Mutating a nanobody against octopus mL53

The target was large ribosomal subunit protein mL53 from octopus.

Target sequence: MAVTPVHITKQVIKRLSKVNLRPVKRIAFTFNPFVGDVISLRECLFHLNSRKILGTNPKVTMKVDVKSNLCDPVMEVNYNDDTTTLYKTKNLTSLEIIDNFLQNLDSKAVVEESPILTKKSKKRH

Starting nanobody, numbered sequentially like the target: QVQLVESGGGLVQAGGSLRLSCTASGYISSRYDLAWYRQAPGKERELVAAILRGGIAAYADSVKGRFTISRDNTKNTVSLQMDSLKPEDTAVYYCNALERDGSFRPIDNFWGQGTQVTVSS

Predicted structure:
């Protein structure tokens, strides 16, 4: 069965239904909107920039940096732990990008909670 | 076919303001990306501002904070409010409309003929 653009979009929407941006500091999109090889980046930008998803972290910033020249489209995610993931979106589907992004979010959420557990135990007693 | 007609250009002193308007003669769906480009003599045409599907506005660094792009679907127009104008903003300004399908694939690209903006010292 061939993978169609509509199928990818529906899977992206499904994957993002429970997303929480709490570990994220900034998401930056750099691209030339005039060229055709930005489809995956545009899908990510469109779906992540929704009121529902942005509402999961009021402190997160979304930066859109448009270029006039030929450039490779890039989505860059900066996390609160000062790590960064860069997606060279030209050769990736939006689904591939979102799946990796969600794996990183899950990993960051677990690490972020470990120090709180120690403090929470002390406060309770 | 979509025809784009720009208006609002002219001569203004530095620090002044202008509002450019671009009216489309054909149907412009919500899937169009709308943009303003400019070209100064001896320079390449550069993107100034875009309003993308979902209402996402983006700006070139050189105009950020001074220019505002807006769209009125009921009047089939896109506008560029230009404040705190500098001599470096002198250029021919072009309206652009890029039609994309529901999966963001480009379909058609349309350009206006341009309107001159001149900012004197």
């Amino acid at each position: 069965m061939a993978v169609t653009p509509v199928h990818i979009t529906k899977q992206v929407i499904k994957r993002l239904s429970k997303v929480n941006l709490r570990p994220v500091k900034r998401i930056a999109f750099t691209f030339n909107p005039f060229v055709g090889d930005v489809i995956s980046l545009r899908e990510c930008l469109f779906h992540l920039n929704s009121r529902k998803i942005l509402g999961t972290n009021p402190k997160v910033t979304m930066k859109v940096d448009v270029k006039s020249n030929l450039c490779d489209p890039v989505m860059e995610v900066n996390y609160n732990d000062d790590t960064t993931t860069l997606y060279k979106t030209k050769n990736l589907t939006s689904l591939e990008i979102i799946d990796n992004f969600l794996q990183n979010l899950d990993s960051k959420a677990v690490v972020e909670e470990s120090p709180i557990l120690t403090k929470k135990s002390k406060k309770r007693h | 076919q979509v025809q784009l007609v720009e208006s609002g250009g002219g001569l203004v002193q530095a620090g002044g303001s202008l509002r450019l308007s671009c009216t489309a003669s054909g149907y412009i769906s919500s899937r169009y990306d709308l943009a303003w480009y400019r070209q100064a003599p001896g320079k390449e045409r550069e993107l100034v501002a875009a309003i993308l599907r979902g209402g996402i506005a983006a700006y070139a660094d050189s105009v950020k904070g001074r220019f505002t792009i807006s769209r009125d679907n009921t009047k089939n127009t896109v506008s560029l409010q230009m404040d705190s104008l500098k001599p470096e903003d002198t250029a021919v300004y072009y309206c652009n409309a890029l039609e994309r399908d529901g999966s963001f694939r480009p379909i058609d690209n349309f350009w206006g003929q341009g309107t001159q903006v001149t900012v004197s010292s």

All structures and effects described here were computed, with each predicted complex judged at its interface, and none was measured.

The first variant carried P106D in the nanobody's CDR3, where the proline lay lightly against G36 in a target loop. Computed binding went down sharply, and the complex could no longer be modelled with confidence. Proline restricts the backbone, so it may have held CDR3 in a useful shape that a more flexible, charged aspartate could not maintain. The starting design remained the running best.

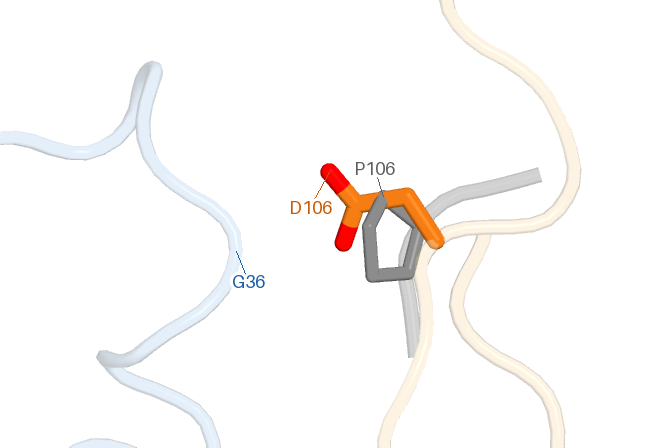
P106D near target G36, with the old side chain in gray, the new one in orange and target residues in blue. Throughout, dashed lines are the polar contacts of just the one model drawn; the text counts only contacts that most of the models share.

R100I changed a CDR3 arginine that hydrogen-bonded to the backbone of target P33 and V35 and sat close to target R42. This variant was expected to be a stronger binder and became the running best. The isoleucine only brushed R42, the hydrogen bonds were gone, and nanobody L52 lost its own contact with R42. Removing the repulsion between neighboring positive charges probably outweighed those losses.

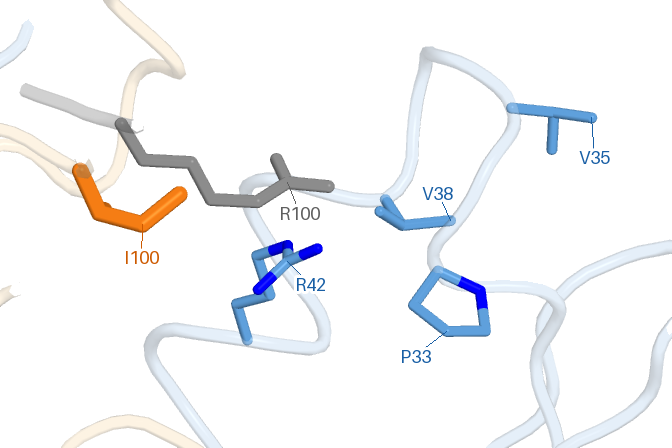
R100I with target P33, V35, V38 and R42.

In CDR2, I56V shortened a side chain that rested against L45 and N49 on a target helix. Computed binding stayed about the same, so I56 was kept. The valine still met N49 but exchanged L45 for V64 on a target strand. The two branched, nonpolar residues apparently filled this space about equally well.

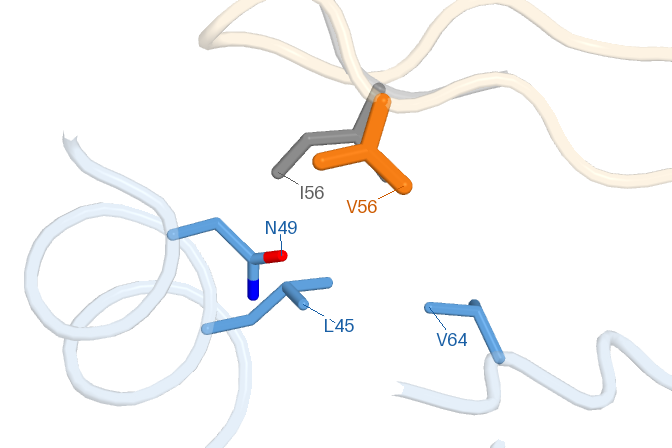
I56V with target L45, N49 and V64.

L52K replaced the CDR2 leucine that lay against F31 on a target strand. The mutation was predicted to impair binding severely and was dropped. No reliable arrangement of the two proteins emerged. The leucine occupied largely nonpolar surroundings near target R42, where a lysine would probably be hard to bury and might also be repelled.

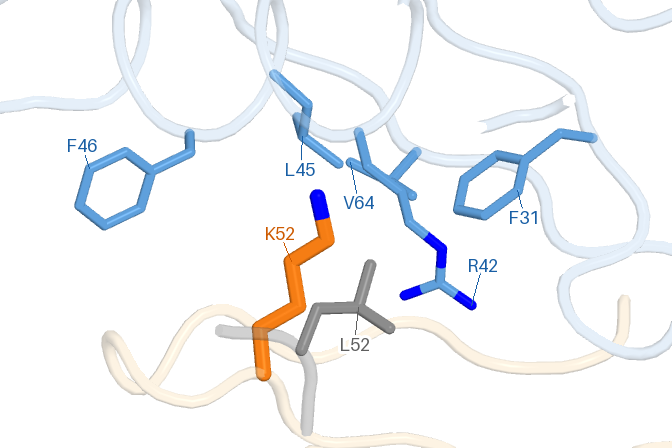
L52K laid onto the earlier design's pose, with target F31, R42, L45, F46 and V64.

Nanobody D33, in CDR1, formed a salt bridge with target R42, and the next variant changed it through D33T. The modelled interaction got much weaker, leaving the running best unchanged. The nanobody's placement became uncertain. Threonine can form hydrogen bonds but has no negative charge, which suggested that the charge pairing itself mattered.

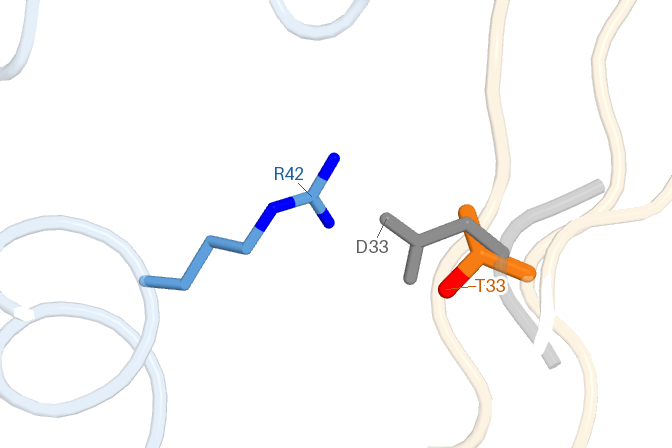
D33T laid onto the earlier design's pose, with target R42.

F104K altered the CDR3 phenylalanine whose ring lay across R42, E43 and F46 of the target helix. This was expected to reduce affinity greatly and was not retained. The prediction gave no dependable complex. Although lysine might in principle pair with E43, it lacks the broad, flat surface that probably let phenylalanine cover both F46 and the carbon chains of the charged residues.

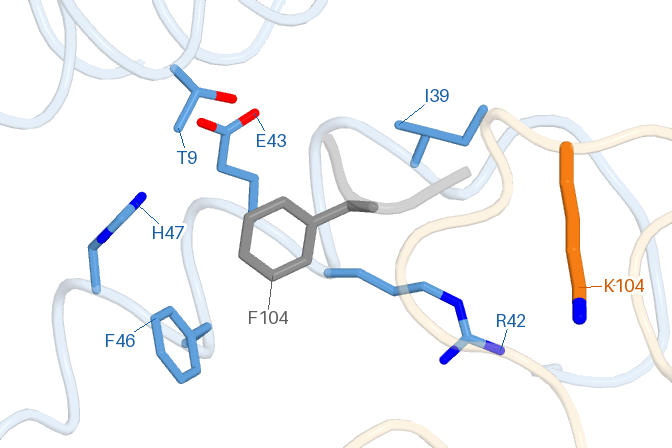
F104K laid onto the earlier design's pose, with target I39, R42, E43 and F46.

A58K lengthened a CDR2 alanine that sat against the target strand residues V64 and V66. The result was expected to be a far weaker binder, so the alanine stayed. Here too the model could not settle on a binding position. A methyl group can fit closely against valines, whereas a long, charged side chain probably found neither room nor a suitable partner.

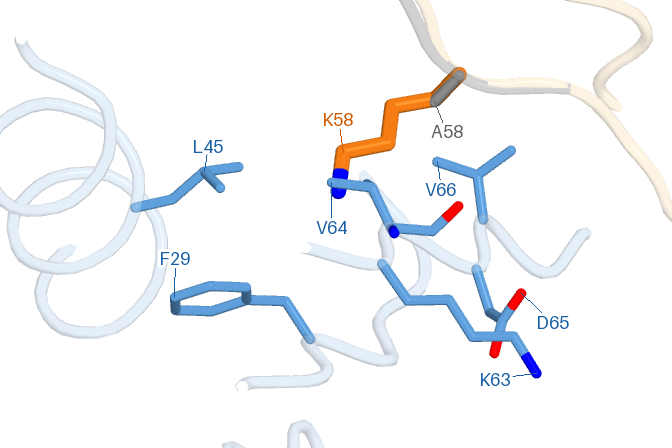
A58K laid onto the earlier design's pose, with target L45, K63, V64 and V66.

I56Y put an aromatic residue in place of the CDR2 isoleucine that touched target L45 and N49. Computed binding went down, and the mutation was discarded. The tyrosine left those helix residues to lie against V64 and hydrogen-bond to the backbone of target M62. Elsewhere, nanobody N109 gained contact with target F34, while nanobody S103 lost its packing with target P5. Since valine had been tolerated, the position seemed to prefer a compact side chain that stayed beside N49, even over one offering a new hydrogen bond.

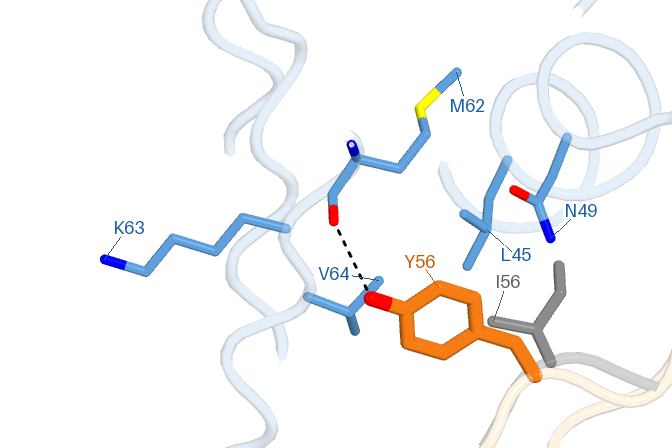
I56Y with target L45, N49, M62, K63 and V64.

A57L enlarged a CDR2 alanine that had no consistent contact with the target. It was expected to enhance affinity greatly, and the variant, now carrying R100I and A57L, became the running best. Yet the leucine only grazed target V64. Nanobody L47, in the framework, lost its contact with target P33 and its backbone hydrogen bond to target S68, and nanobody A58 lost contact with target V66. These contacts did not explain the gain, though an indirect effect on how CDR2 sat was possible.

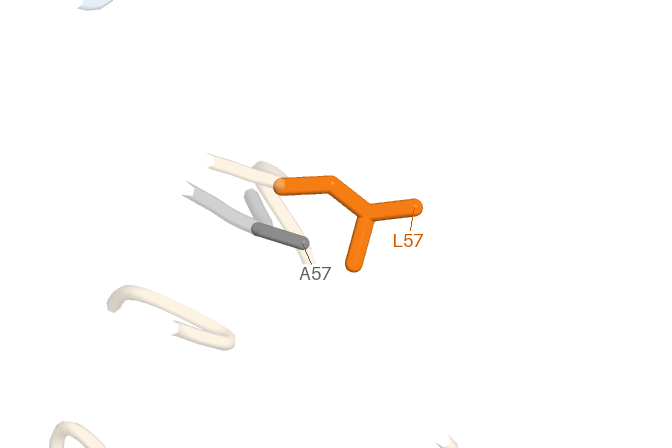
A57L, with no target residue close enough to be drawn.

G54L added a side chain at a CDR2 glycine that made only faint contact with target F46. The modelled interaction got weaker, and the glycine was retained. The leucine did settle against F46, so the added contact was not enough. Glycine allows backbone angles that other residues adopt poorly, and the loop may have needed that freedom.

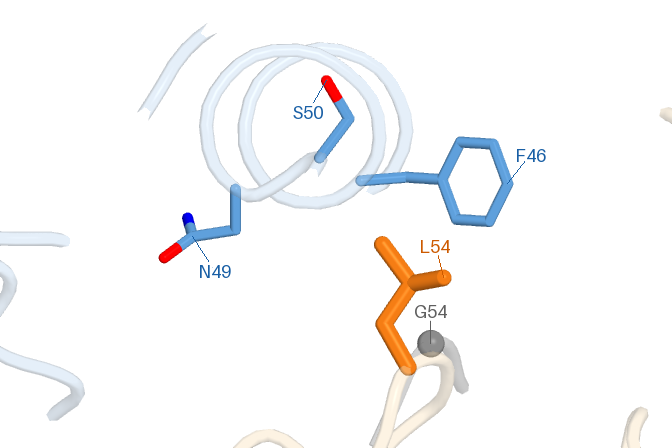
G54L with target F46, N49 and S50.

In CDR3, R105N replaced an arginine that leaned on I39 of the target helix. The mutation was predicted to impair binding and was set aside. The asparagine kept only a slight contact with I39. In this version of the loop, the shorter side chain may have been unable to supply the packing that the arginine's long carbon chain had provided.

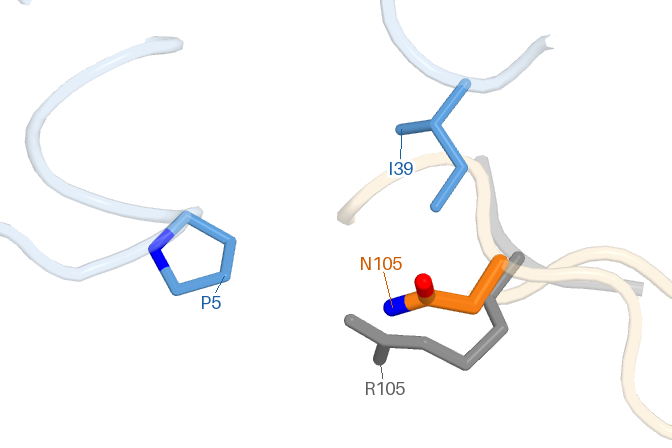
R105N with target P5 and I39.

S103G removed the side chain of a CDR3 serine that lightly touched target P5 and I39. Computed binding went up, and S103G joined R100I and A57L in the running best. The glycine still skimmed I39, but the gains appeared elsewhere: nanobody P106 settled against target V35, and framework D61 formed a salt bridge with target K63. A more flexible CDR3 may have let the whole nanobody seat itself better.

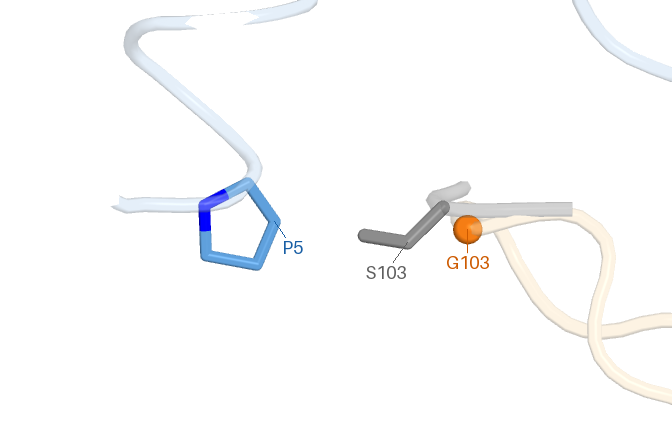
S103G with target P5.

L52F exchanged the CDR2 leucine beside target F31 for another hydrophobic residue. The variant was expected to be a much weaker binder and was not carried forward. Its position on the target could not be predicted reliably. With both lysine and phenylalanine faring badly, the site appeared to need leucine's size and shape as well as its nonpolar character.

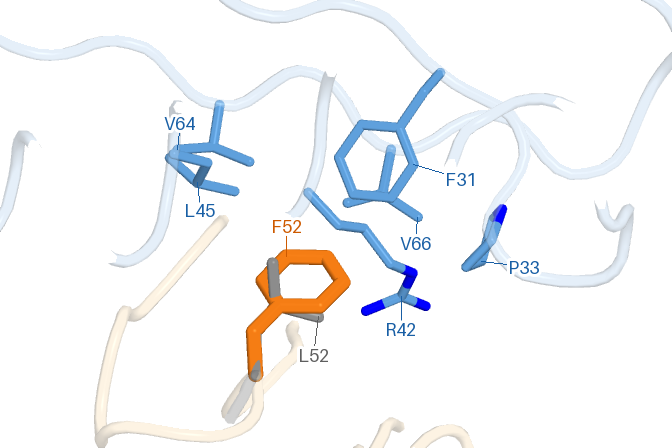
L52F laid onto the earlier design's pose, with target F31, P33, R42, L45, V64 and V66.

F104G removed the CDR3 ring that covered target R42, E43 and F46. Computed binding fell steeply, so the phenylalanine stayed. The glycine made only glancing contact with target I39 and R42, and the salt bridge from nanobody D61 to target K63 disappeared. Because glycine added neither bulk nor charge, the loss pointed to the ring's own packing as an important support for the interface.

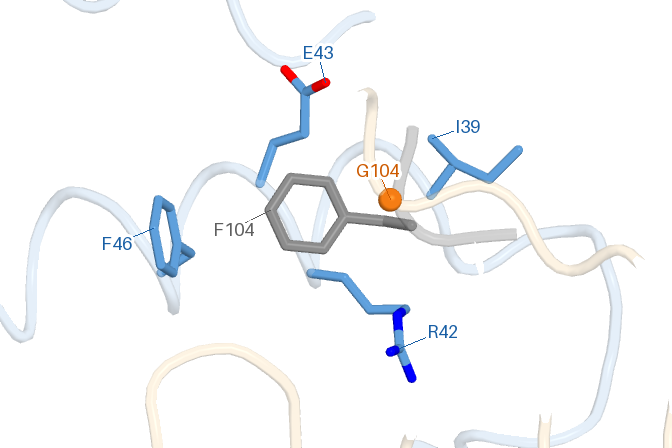
F104G with target I39, R42, E43 and F46.

D33R reversed the charge of the CDR1 aspartate paired with target R42. It was expected to reduce affinity drastically and was dropped. No trustworthy model of the complex resulted. An arginine here would both remove the salt bridge and face a like charge. Together with the threonine result, this suggested that the position needed an acidic residue.

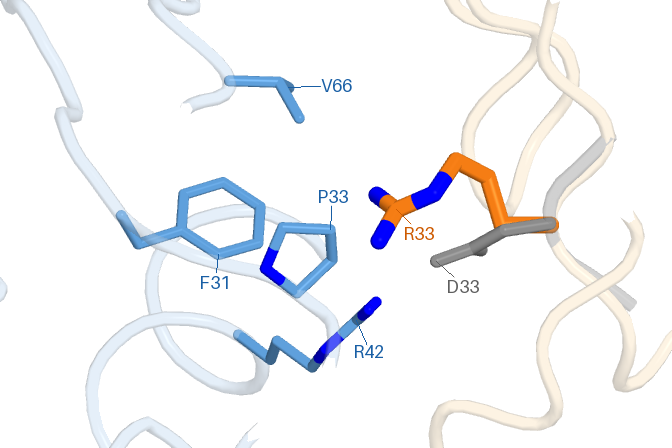
D33R laid onto the earlier design's pose, with target F31, P33, R42 and V66.

R105N was then made on the running best that included S103G, where the CDR3 arginine had only a light contact with target I39. The modelled interaction was essentially unchanged, and R105 was kept. This time the asparagine rested against I39, and nanobody F104 reached I39 as well. The same mutation had been unfavorable earlier, so its effect seemed to depend on whether the surrounding loop could maintain contact with I39.

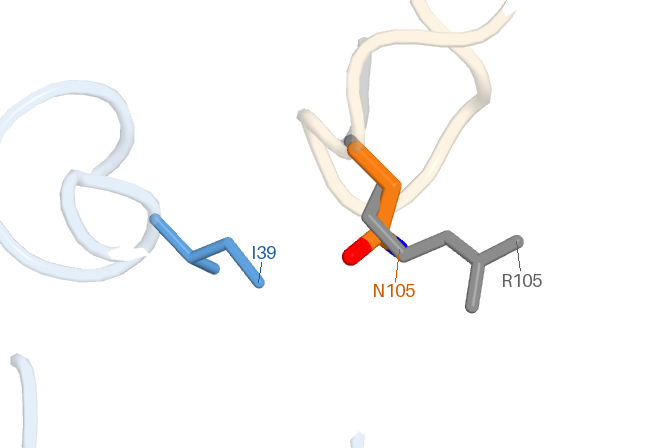
R105N with target I39.

F104R placed an arginine at the CDR3 position that spanned target R42, E43 and F46. The modelled interaction got far weaker, and the running best stood. The proteins could not be placed together with confidence. Arginine is large and has a flat end, but it also brought positive charge toward R42. Lysine, glycine and arginine had all fared poorly, consistent with a need for a broad, nonpolar surface.

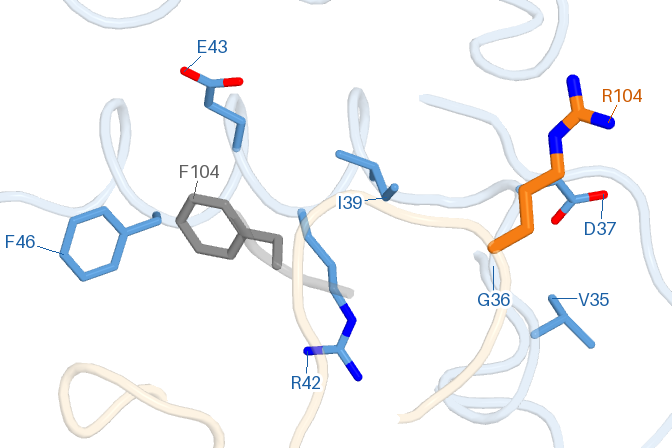
F104R laid onto the earlier design's pose, with target I39, R42, E43 and F46.

L98W enlarged a CDR3 leucine that nestled against P33 and F34 in a target loop. It was predicted to impair binding heavily and was not kept. The tryptophan retained those contacts and reached target R42, and nanobody L47 regained its backbone hydrogen bond to target S68. However, nanobody L52 parted from target F31, D61 from K63, and N96 from F34. The bulky ring probably shifted the nanobody away from several useful partners.

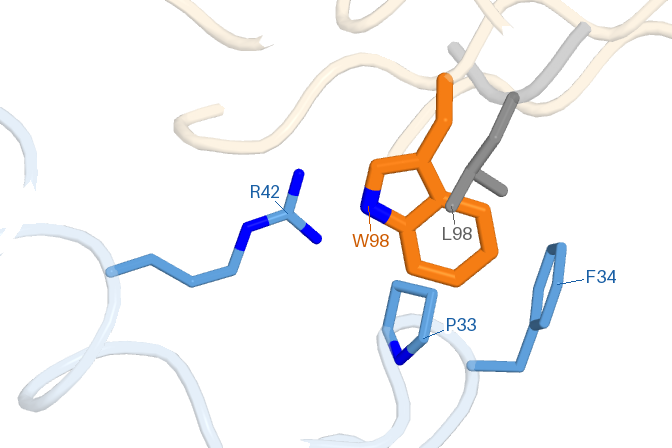
L98W with target P33, F34 and R42.

The best design overall carried A57L, R100I and S103G. It was expected to be a far stronger binder than the starting nanobody, and its interface was predicted with confidence.

Final sequence: QVQLVESGGGLVQAGGSLRLSCTASGYISSRYDLAWYRQAPGKERELVAAILRGGILAYADSVKGRFTISRDNTKNTVSLQMDSLKPEDTAVYYCNALEIDGGFRPIDNFWGQGTQVTVSS

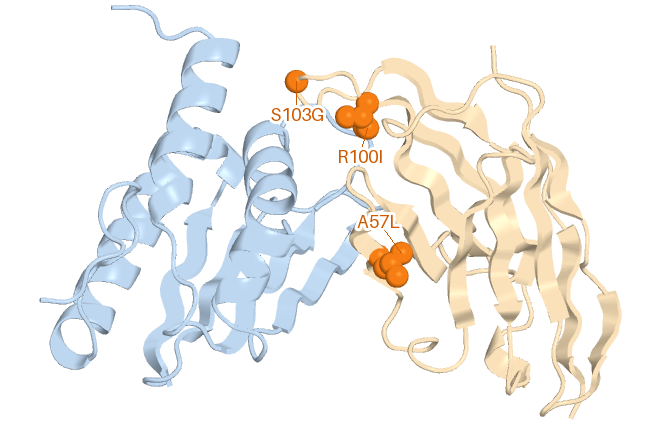
The whole final complex, with the target in pale blue, the nanobody in pale orange and side chains that differ from the start as orange spheres.

Against this target, the predictions favored a binder built around R42 and the nonpolar surfaces near it. On the nanobody, that meant an acidic D33 to pair with R42, an uncharged I100 beside it, and the aromatic F104 lying across target R42, E43 and F46. CDR2 did best with closely fitting nonpolar residues: L52 against target F31, the small A58 against V64, and isoleucine or valine at position 56 beside N49. Leucine was favored at position 57, for reasons the contacts left unclear.

The target loop from P33 to G36 was met by nanobody L98 and P106, with Y37, N96, N109 and W111 also gathered around target F34. Framework D61 paired with target K63. Of these nanobody residues, only L98 and P106 were mutated, and both were better left as they were. Glycine was preferred at positions 54 and 103, probably for its backbone freedom.

The predictions argued against positive charge near target R42, lysine against the target's nonpolar strand residues, and bulky rings at nanobody positions 52, 56 and 98. An added contact was no guarantee of better computed binding, and it tended to disappoint when it displaced a fit that was already there.